The target is a plasmid stabilization protein from Bradyrhizobium.

Target sequence: MILLSRDAVEDVERLRIFLDRANPEAARRALALIWTGIERLQDFPALGMPTEDPDIRQIVLRFGASGYIVRYAILPETGNVLVTRVWHGREARV

Starting antibody Fv, with heavy (HC) and light (LC) chains each numbered sequentially: VH: EVQLVESGGGLVQPGGSLRLSCAASGYYLWIVKTNWVRQAPGKGLEWMGWINFFIDKIIYADSVKGRFTFSLDTSKSTAYLQMNSLRAEDTAVYYCARGNFRSSLDYWGQGTLVTVSS VL: DIQMTQSPSSLSASVGDRVTITCKASQNIDNWLAWYQQKPGKAPKALIYSANKLQSGVPYRFSGSGSGTDFTLTISSLQPEDFATYYCQQTGSDPLTFGQGTKVEIK

Structure prediction before any mutation:
Amino acid sequence: MILLSRDAVEDVERLRIFLDRANPEAARRALALIWTGIERLQDFPALGMPTEDPDIRQIVLRFGASGYIVRYAILPETGNVLVTRVWHGREARV
Amino acid sequence: EVQLVESGGGLVQPGGSLRLSCAASGYYLWIVKTNWVRQAPGKGLEWMGWINFFIDKIIYADSVKGRFTFSLDTSKSTAYLQMNSLRAEDTAVYYCARGNFRSSLDYWGQGTLVTVSS
Amino acid sequence: DIQMTQSPSSLSASVGDRVTITCKASQNIDNWLAWYQQKPGKAPKALIYSANKLQSGVPYRFSGSGSGTDFTLTISSLQPEDFATYYCQQTGSDPLTFGQGTKVEIK
Repeated sequence: MILLSRDAVEDVERLRIFLDRANPEAARRALALIWTGIERLQDFPALGMPTEDPDIRQIVLRFGASGYIVRYAILPETGNVLVTRVWHGREARV
Repeated sequence: EVQLVESGGGLVQPGGSLRLSCAASGYYLWIVKTNWVRQAPGKGLEWMGWINFFIDKIIYADSVKGRFTFSLDTSKSTAYLQMNSLRAEDTAVYYCARGNFRSSLDYWGQGTLVTVSS
Repeated sequence: DIQMTQSPSSLSASVGDRVTITCKASQNIDNWLAWYQQKPGKAPKALIYSANKLQSGVPYRFSGSGSGTDFTLTISSLQPEDFATYYCQQTGSDPLTFGQGTKVEIK
């Protein structure tokens, strides 16, 4: 099962508003990419690369010249995936 | 706590229209699929479709396509089912249910009865 | 569209019995299958997702197995509160489709 934290929901809302203002059609494609990327974690929870936090993994989703970062944890008691953050590009998380 | 509450059911004549509401609380309605499922008296469950605001997509079951419309009002945390050209075979309890990607319909409302009769 | 066929349509059992319900898909659905319990006058309740994963708060006497086209819901020791109708659903491909239901009754 996949859960989104409040922070992850707010991240996606902020990204949607920003992208929709710049290019509504690109926004739709980017959100679909994020949805599909998160959905794959149901089959492959360990798909993401380790981060500096041993409890947090991330996937990088390429979108044209940019991309999106989805950070998540695998909850040990349930095996559920908790999406914690969604960011634009690698540089945005630094 | 996640909750869904349907409302707007009632008695309606054939050819009539009715709008059902699904008030959601304890989660953000626009980041998940909202499914509509109906059950005729003494019958099984019938999936009617879903709306996914996140990716701006709606899927309808063939049995309701063209007559029924799904929508969301994210400011009110409410999903709507507009039913037009109602028929006697549309008589059922109507449920809204939250989807979690490909898992299951994990939370359901209590249902609202629609009766289409002369 | 993917047809879901449950067997049996109904069964009678006693408290403490092991109950097995099967669900067959008309084509491969991998593990994208859910099971629901419905009591009269109530909404369905999710029991199992992804064929064999227990929904939160569901008793361990419920288990699911299978992949591809053939799936099984098992209740290891039937309790009084388990008399209900059970539905399978494929969740992998639109349109989503339910089985016709299996009614579990008191013997």

All structures and binding effects described here are computed predictions that have not been tested experimentally.

## Variant 1: LC W32->Y

LC W32, in CDR-L1, rests against target Q42 and D43. Replacing it with tyrosine raises predicted affinity. The tyrosine hydrogen-bonds to target D43, although HC S103 loses its bond to target Q42. A hydroxyl-bearing ring probably suits this polar patch better, and the replacement enters the parent sequence.

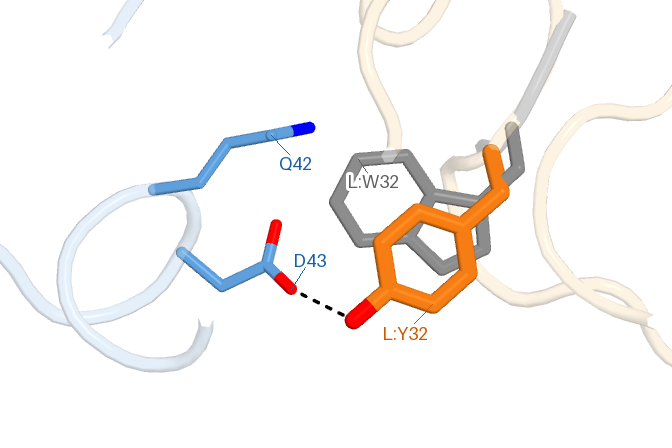
LC W32->Y is shown with the old side chain gray, the new one orange, and target Q42 and D43 blue. Dashes in these pictures mark polar contacts in a single prediction; some don't hold up in repeat predictions, and the text doesn't count them.

## Variant 2: HC S103->F

HC S103, in CDR-H3, only grazes target M1 and Q42. When phenylalanine is introduced here, modeled binding is essentially unchanged. The ring lies against target M1, I2 and Q42, but HC N100 loses contact with M1, so gains and losses may cancel. Serine stays.

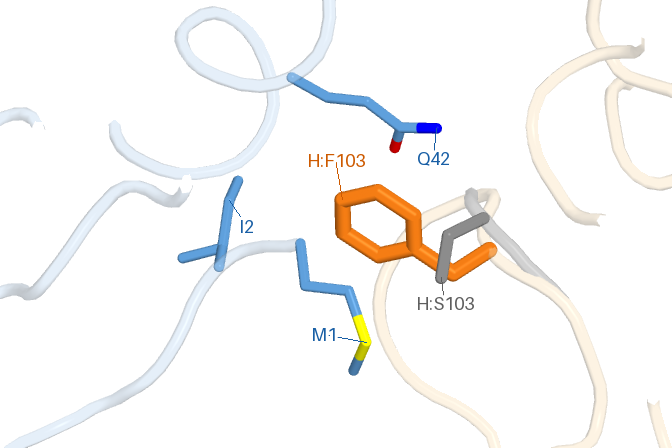
HC S103->F is shown with target M1, I2 and Q42.

## Variant 3: HC Y28->V

HC Y28, in CDR-H1, touches target V9 and hydrogen-bonds to target R6. According to the model, valine here likely enhances binding. It keeps the V9 contact without the R6 bond, while the HC F53 backbone gains a bond to target R16. A compact nonpolar group may be all this spot needs. Valine is carried forward.

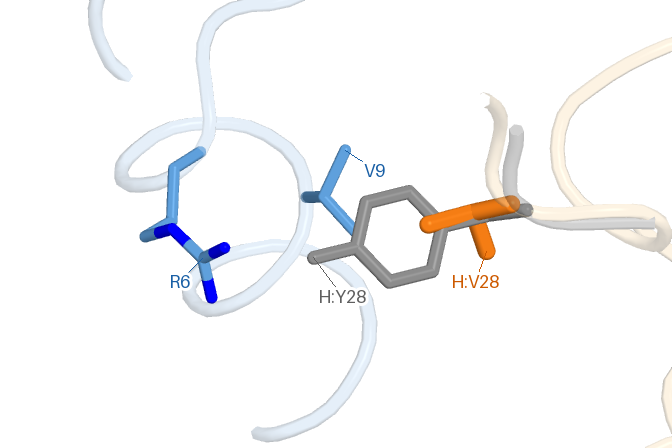
HC Y28->V appears beside target R6 and V9.

## Variant 4: HC F53->D and HC R102->N

HC F53, in CDR-H2, lies against target R16, while HC R102, in CDR-H3, forms a salt bridge with target E39. Modeling suggests that with aspartate and asparagine in their places, the binder loses much of its affinity. No reliable binding orientation emerges. Lost aromatic packing, lost charge pairing or both could be responsible, and neither replacement is kept.

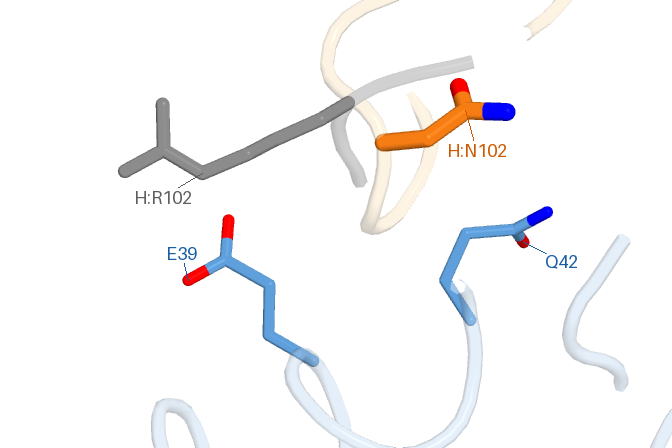
HC R102->N is drawn with target E39 and Q42.

## Variant 5: HC I31->E

HC I31, in CDR-H1, sits among target L4, V9 and V12. The glutamate variant seems, in the prediction, to bind far less strongly than the parent sequence. It cannot be placed on the target with confidence, plausibly because burying a charge among nonpolar side chains is costly. Isoleucine stays.

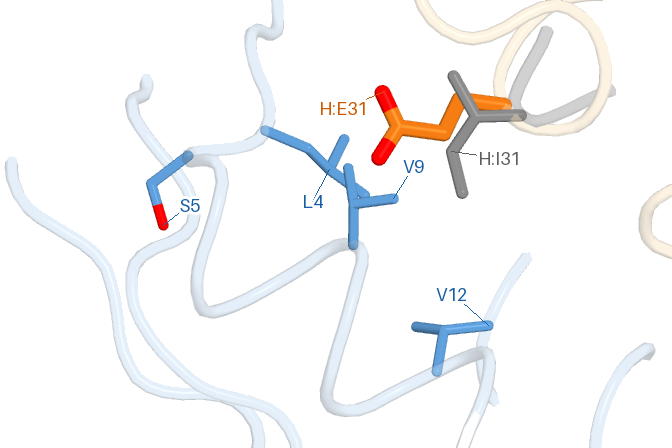
HC I31->E is overlaid on the parent sequence's pose, near target L4, S5, V9 and V12.

## Variant 6: HC F54->W and HC S104->P

HC F54, in CDR-H2, contacts target V12, L31, I34 and W35, whereas HC S104, in CDR-H3, has no persistent target contact. Together, tryptophan and proline raise predicted affinity.

HC W54 gives up target I34 but reaches L4 and I38 and hydrogen-bonds to the L31 backbone. HC P104 just brushes target M1. The larger ring may fill the hydrophobic surface better, and proline may stiffen its loop, but their contributions cannot be separated. Both join the parent sequence.

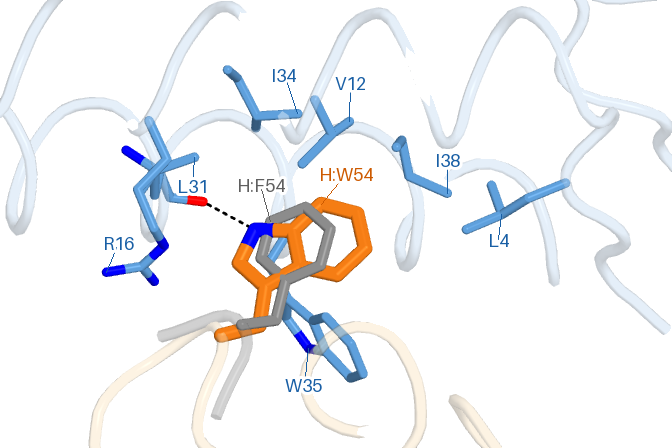
HC F54->W is shown among target L4, V12, R16, L31, I34, W35 and I38.

## Variant 7: HC S103->F and LC Y49->Q

HC S103 now touches target M1. LC Y49, a framework residue, rests on target M1 and N80 and hydrogen-bonds to the latter. When phenylalanine and glutamine are introduced, predicted binding is greatly weakened. HC F103 only skims target Q42, and LC Q49 skims target M1 and no longer reaches N80. A loosened hold around the target's N-terminus is a likely cause, though neither replacement is isolated here. Both are dropped.

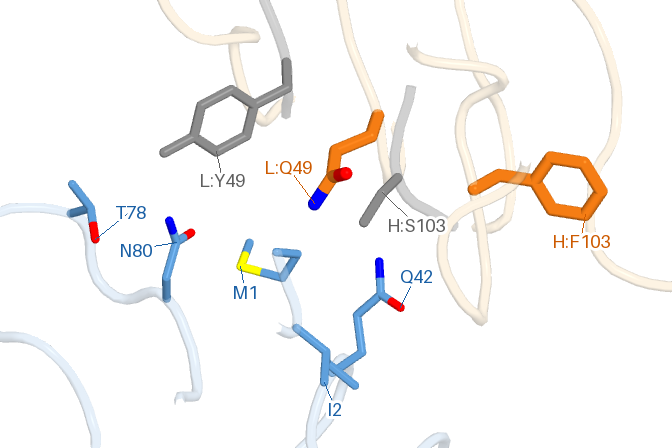
HC S103->F and LC Y49->Q appear with target M1, I2, Q42, T78 and N80.

## Variant 8: LC Y49->E

LC Y49, which spans target M1 and N80, is now replaced alone. The model indicates that glutamate likely diminishes binding. It touches M1 and bonds to its backbone but loses N80, which bonds to LC K53 instead. These new bonds apparently cannot make up for tyrosine's combination of ring and hydroxyl. The parent sequence stands.

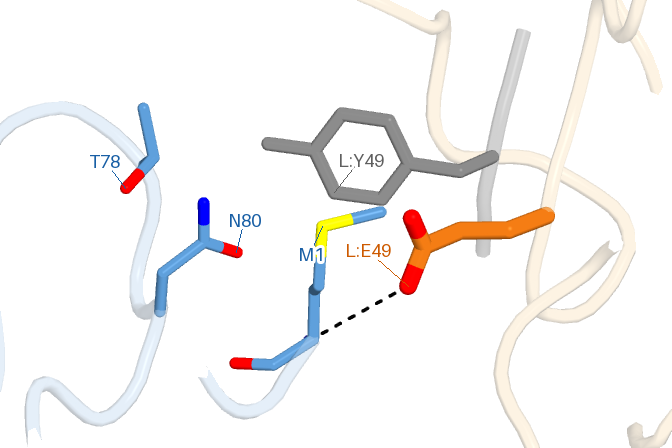
LC Y49->E is drawn beside target M1, T78 and N80.

## Variant 9: HC F101->H and HC S103->F

In CDR-H3, HC F101 nestles against target I2, W35, I38 and E39, and HC S103 meets target M1. Modeling suggests that with histidine and phenylalanine, respectively, the binder loses affinity. HC H101 makes only glancing contact with target E39 and Q42, while HC F103 retains M1. The more polar histidine may suit the hydrophobic patch poorly, although it is not tested alone. The pair is discarded.

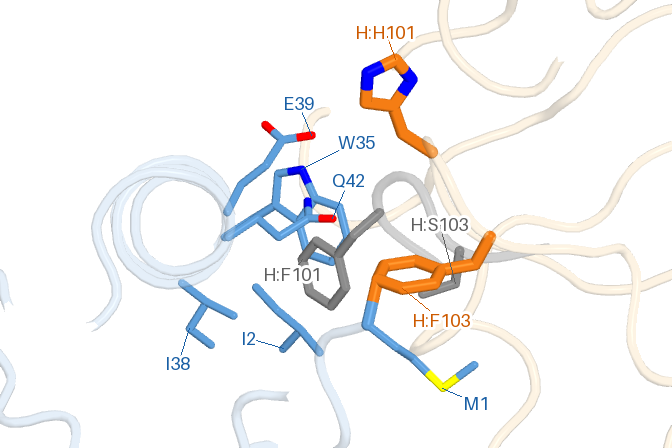
HC F101->H and HC S103->F are shown with target M1, I2, W35, I38, E39 and Q42.

## Variant 10: LC T91->Y

LC T91, in CDR-L3, makes no lasting contact with the target. The tyrosine variant appears in the model to bind about as strongly as the parent sequence. The larger side chain also fails to engage the target, which probably explains the result. Threonine stays.

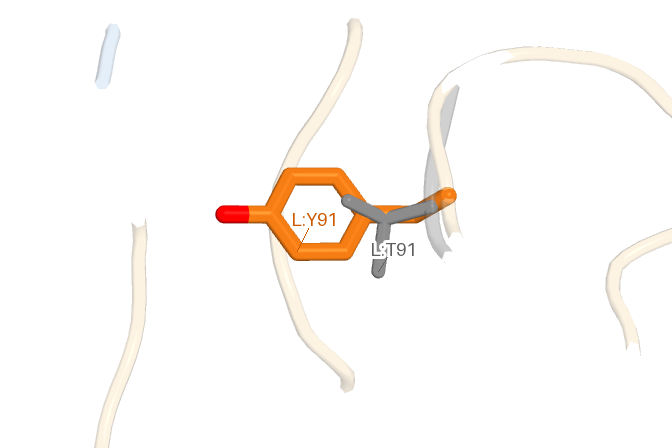
LC T91->Y is shown with no target residue near enough to draw.

## Variant 11: HC N100->L

HC N100, in CDR-H3, leans on target W35. Replacing it with leucine leaves computed affinity about the same. Leucine keeps W35 and adds target L4, so contacts alone do not explain the lack of gain. It is not adopted.

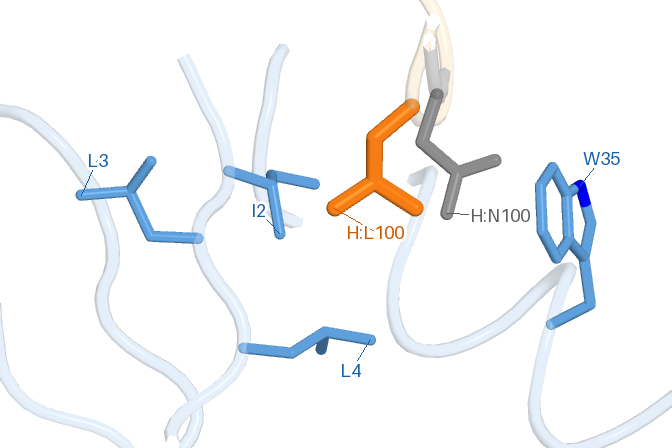
HC N100->L appears with target I2, L3, L4 and W35.

## Variant 12: LC K53->N

LC K53, in CDR-L2, hydrogen-bonds to the backbone of target T78. When asparagine is introduced, predicted binding is essentially unchanged. It makes the same bond, suggesting that the positive charge is dispensable. The parent sequence keeps lysine.

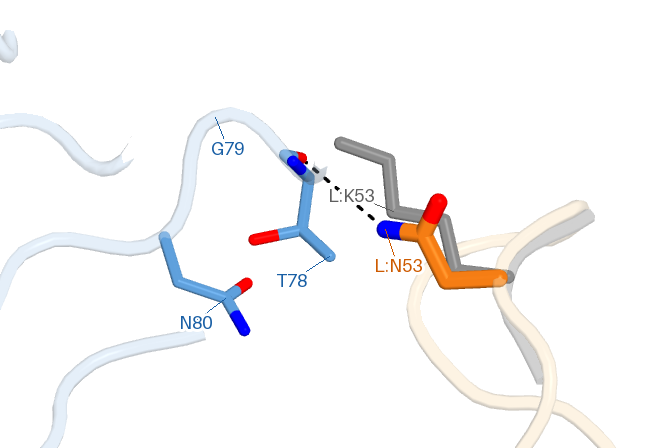
LC K53->N is drawn beside target T78, G79 and N80.

## Variant 13: LC Y49->F

LC Y49 contacts target M1 and hydrogen-bonds to target N80, and phenylalanine removes only its hydroxyl. By the model's estimate, this likely diminishes binding. The ring still meets M1, but contact with N80 disappears, as it does with glutamine and glutamate. This points to the tyrosine's bond to N80 as important, and tyrosine stays.

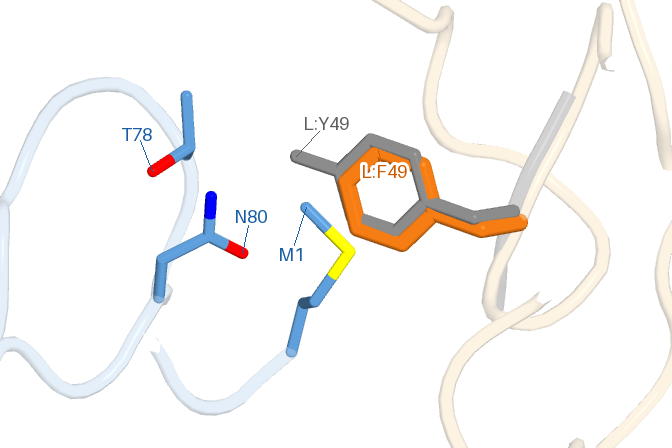
LC Y49->F is shown with target M1, T78 and N80.

## Variant 14: HC I55->Y

HC I55, in CDR-H2, lies against target A32 and W35. Modeling suggests that with tyrosine here the binder retains its affinity. The ring meets the same residues, so there seems to be room for extra bulk but little reward. Tyrosine is not adopted.

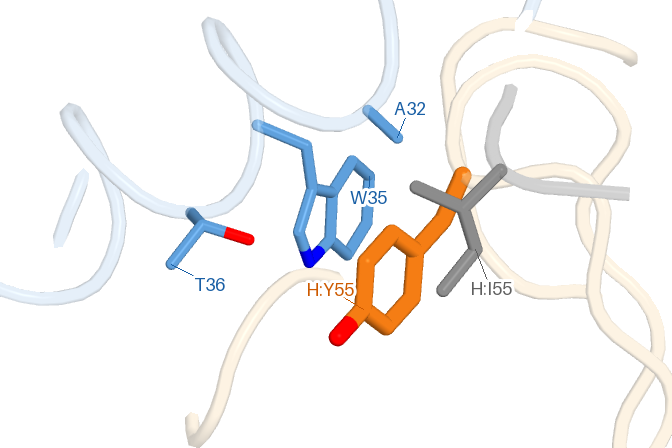
HC I55->Y appears beside target A32, W35 and T36.

## Variant 15: HC I55->V

HC I55, still against target A32 and W35, is shortened to valine. This variant is expected to bind about as strongly as the parent sequence. Both contacts persist, consistent with a position tolerant of side-chain size. Isoleucine stays.

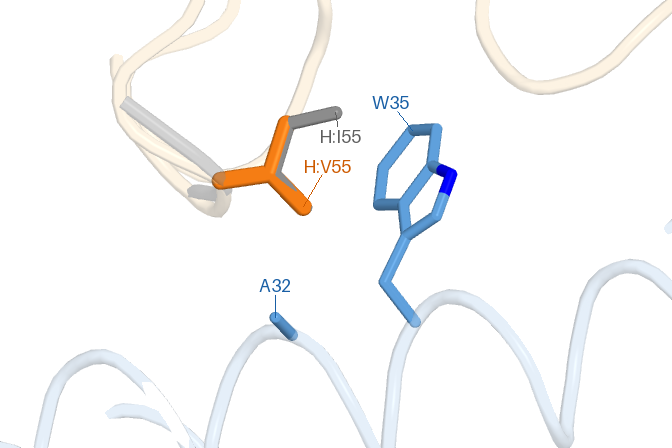
HC I55->V is drawn with target A32 and W35.

## The resulting design

The best design is variant 6, which carries HC Y28->V, HC F54->W, HC S104->P and LC W32->Y. It is predicted to bind far better than the starting antibody, with a confidently modeled interface.

Final sequence: VH: EVQLVESGGGLVQPGGSLRLSCAASGYVLWIVKTNWVRQAPGKGLEWMGWINFWIDKIIYADSVKGRFTFSLDTSKSTAYLQMNSLRAEDTAVYYCARGNFRSPLDYWGQGTLVTVSS VL: DIQMTQSPSSLSASVGDRVTITCKASQNIDNYLAWYQQKPGKAPKALIYSANKLQSGVPYRFSGSGSGTDFTLTISSLQPEDFATYYCQQTGSDPLTFGQGTKVEIK

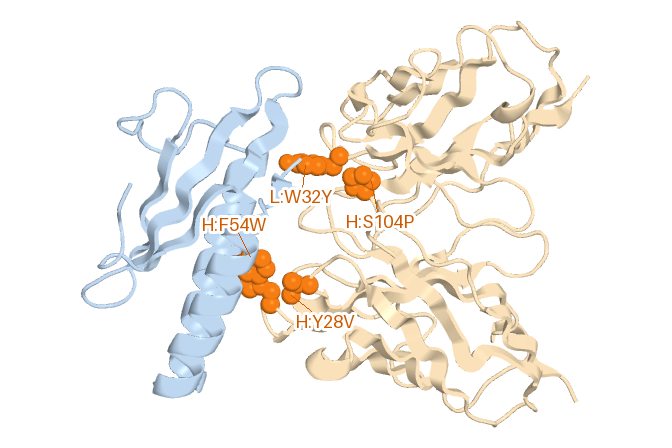
The final complex shows the target in pale blue, the binder in pale orange and the replaced side chains as orange spheres.

## What the target wants from a binder

The predictions favor a hydrophobic center, with large aromatic rings at HC 54 and HC 101 against target W35 and I38, and aliphatic side chains at HC 28 and HC 31 beside target V9. Around it they favor tyrosines that both pack and hydrogen-bond, LC Y32 at target D43 and LC Y49 at target N80. The final model also places HC F53 against target R16, and pairs HC D56 with target R28 and HC R102 with target D43.

The predictions argue against a negative charge at HC 31, against giving up tyrosine at LC 49, and against the paired replacements that remove HC F53 and R102 or put histidine at HC 101 with phenylalanine at HC 103. HC 55, HC 100, LC 53 and LC 91 tolerate the replacements tried without benefiting, and an added contact does not by itself mean stronger predicted binding.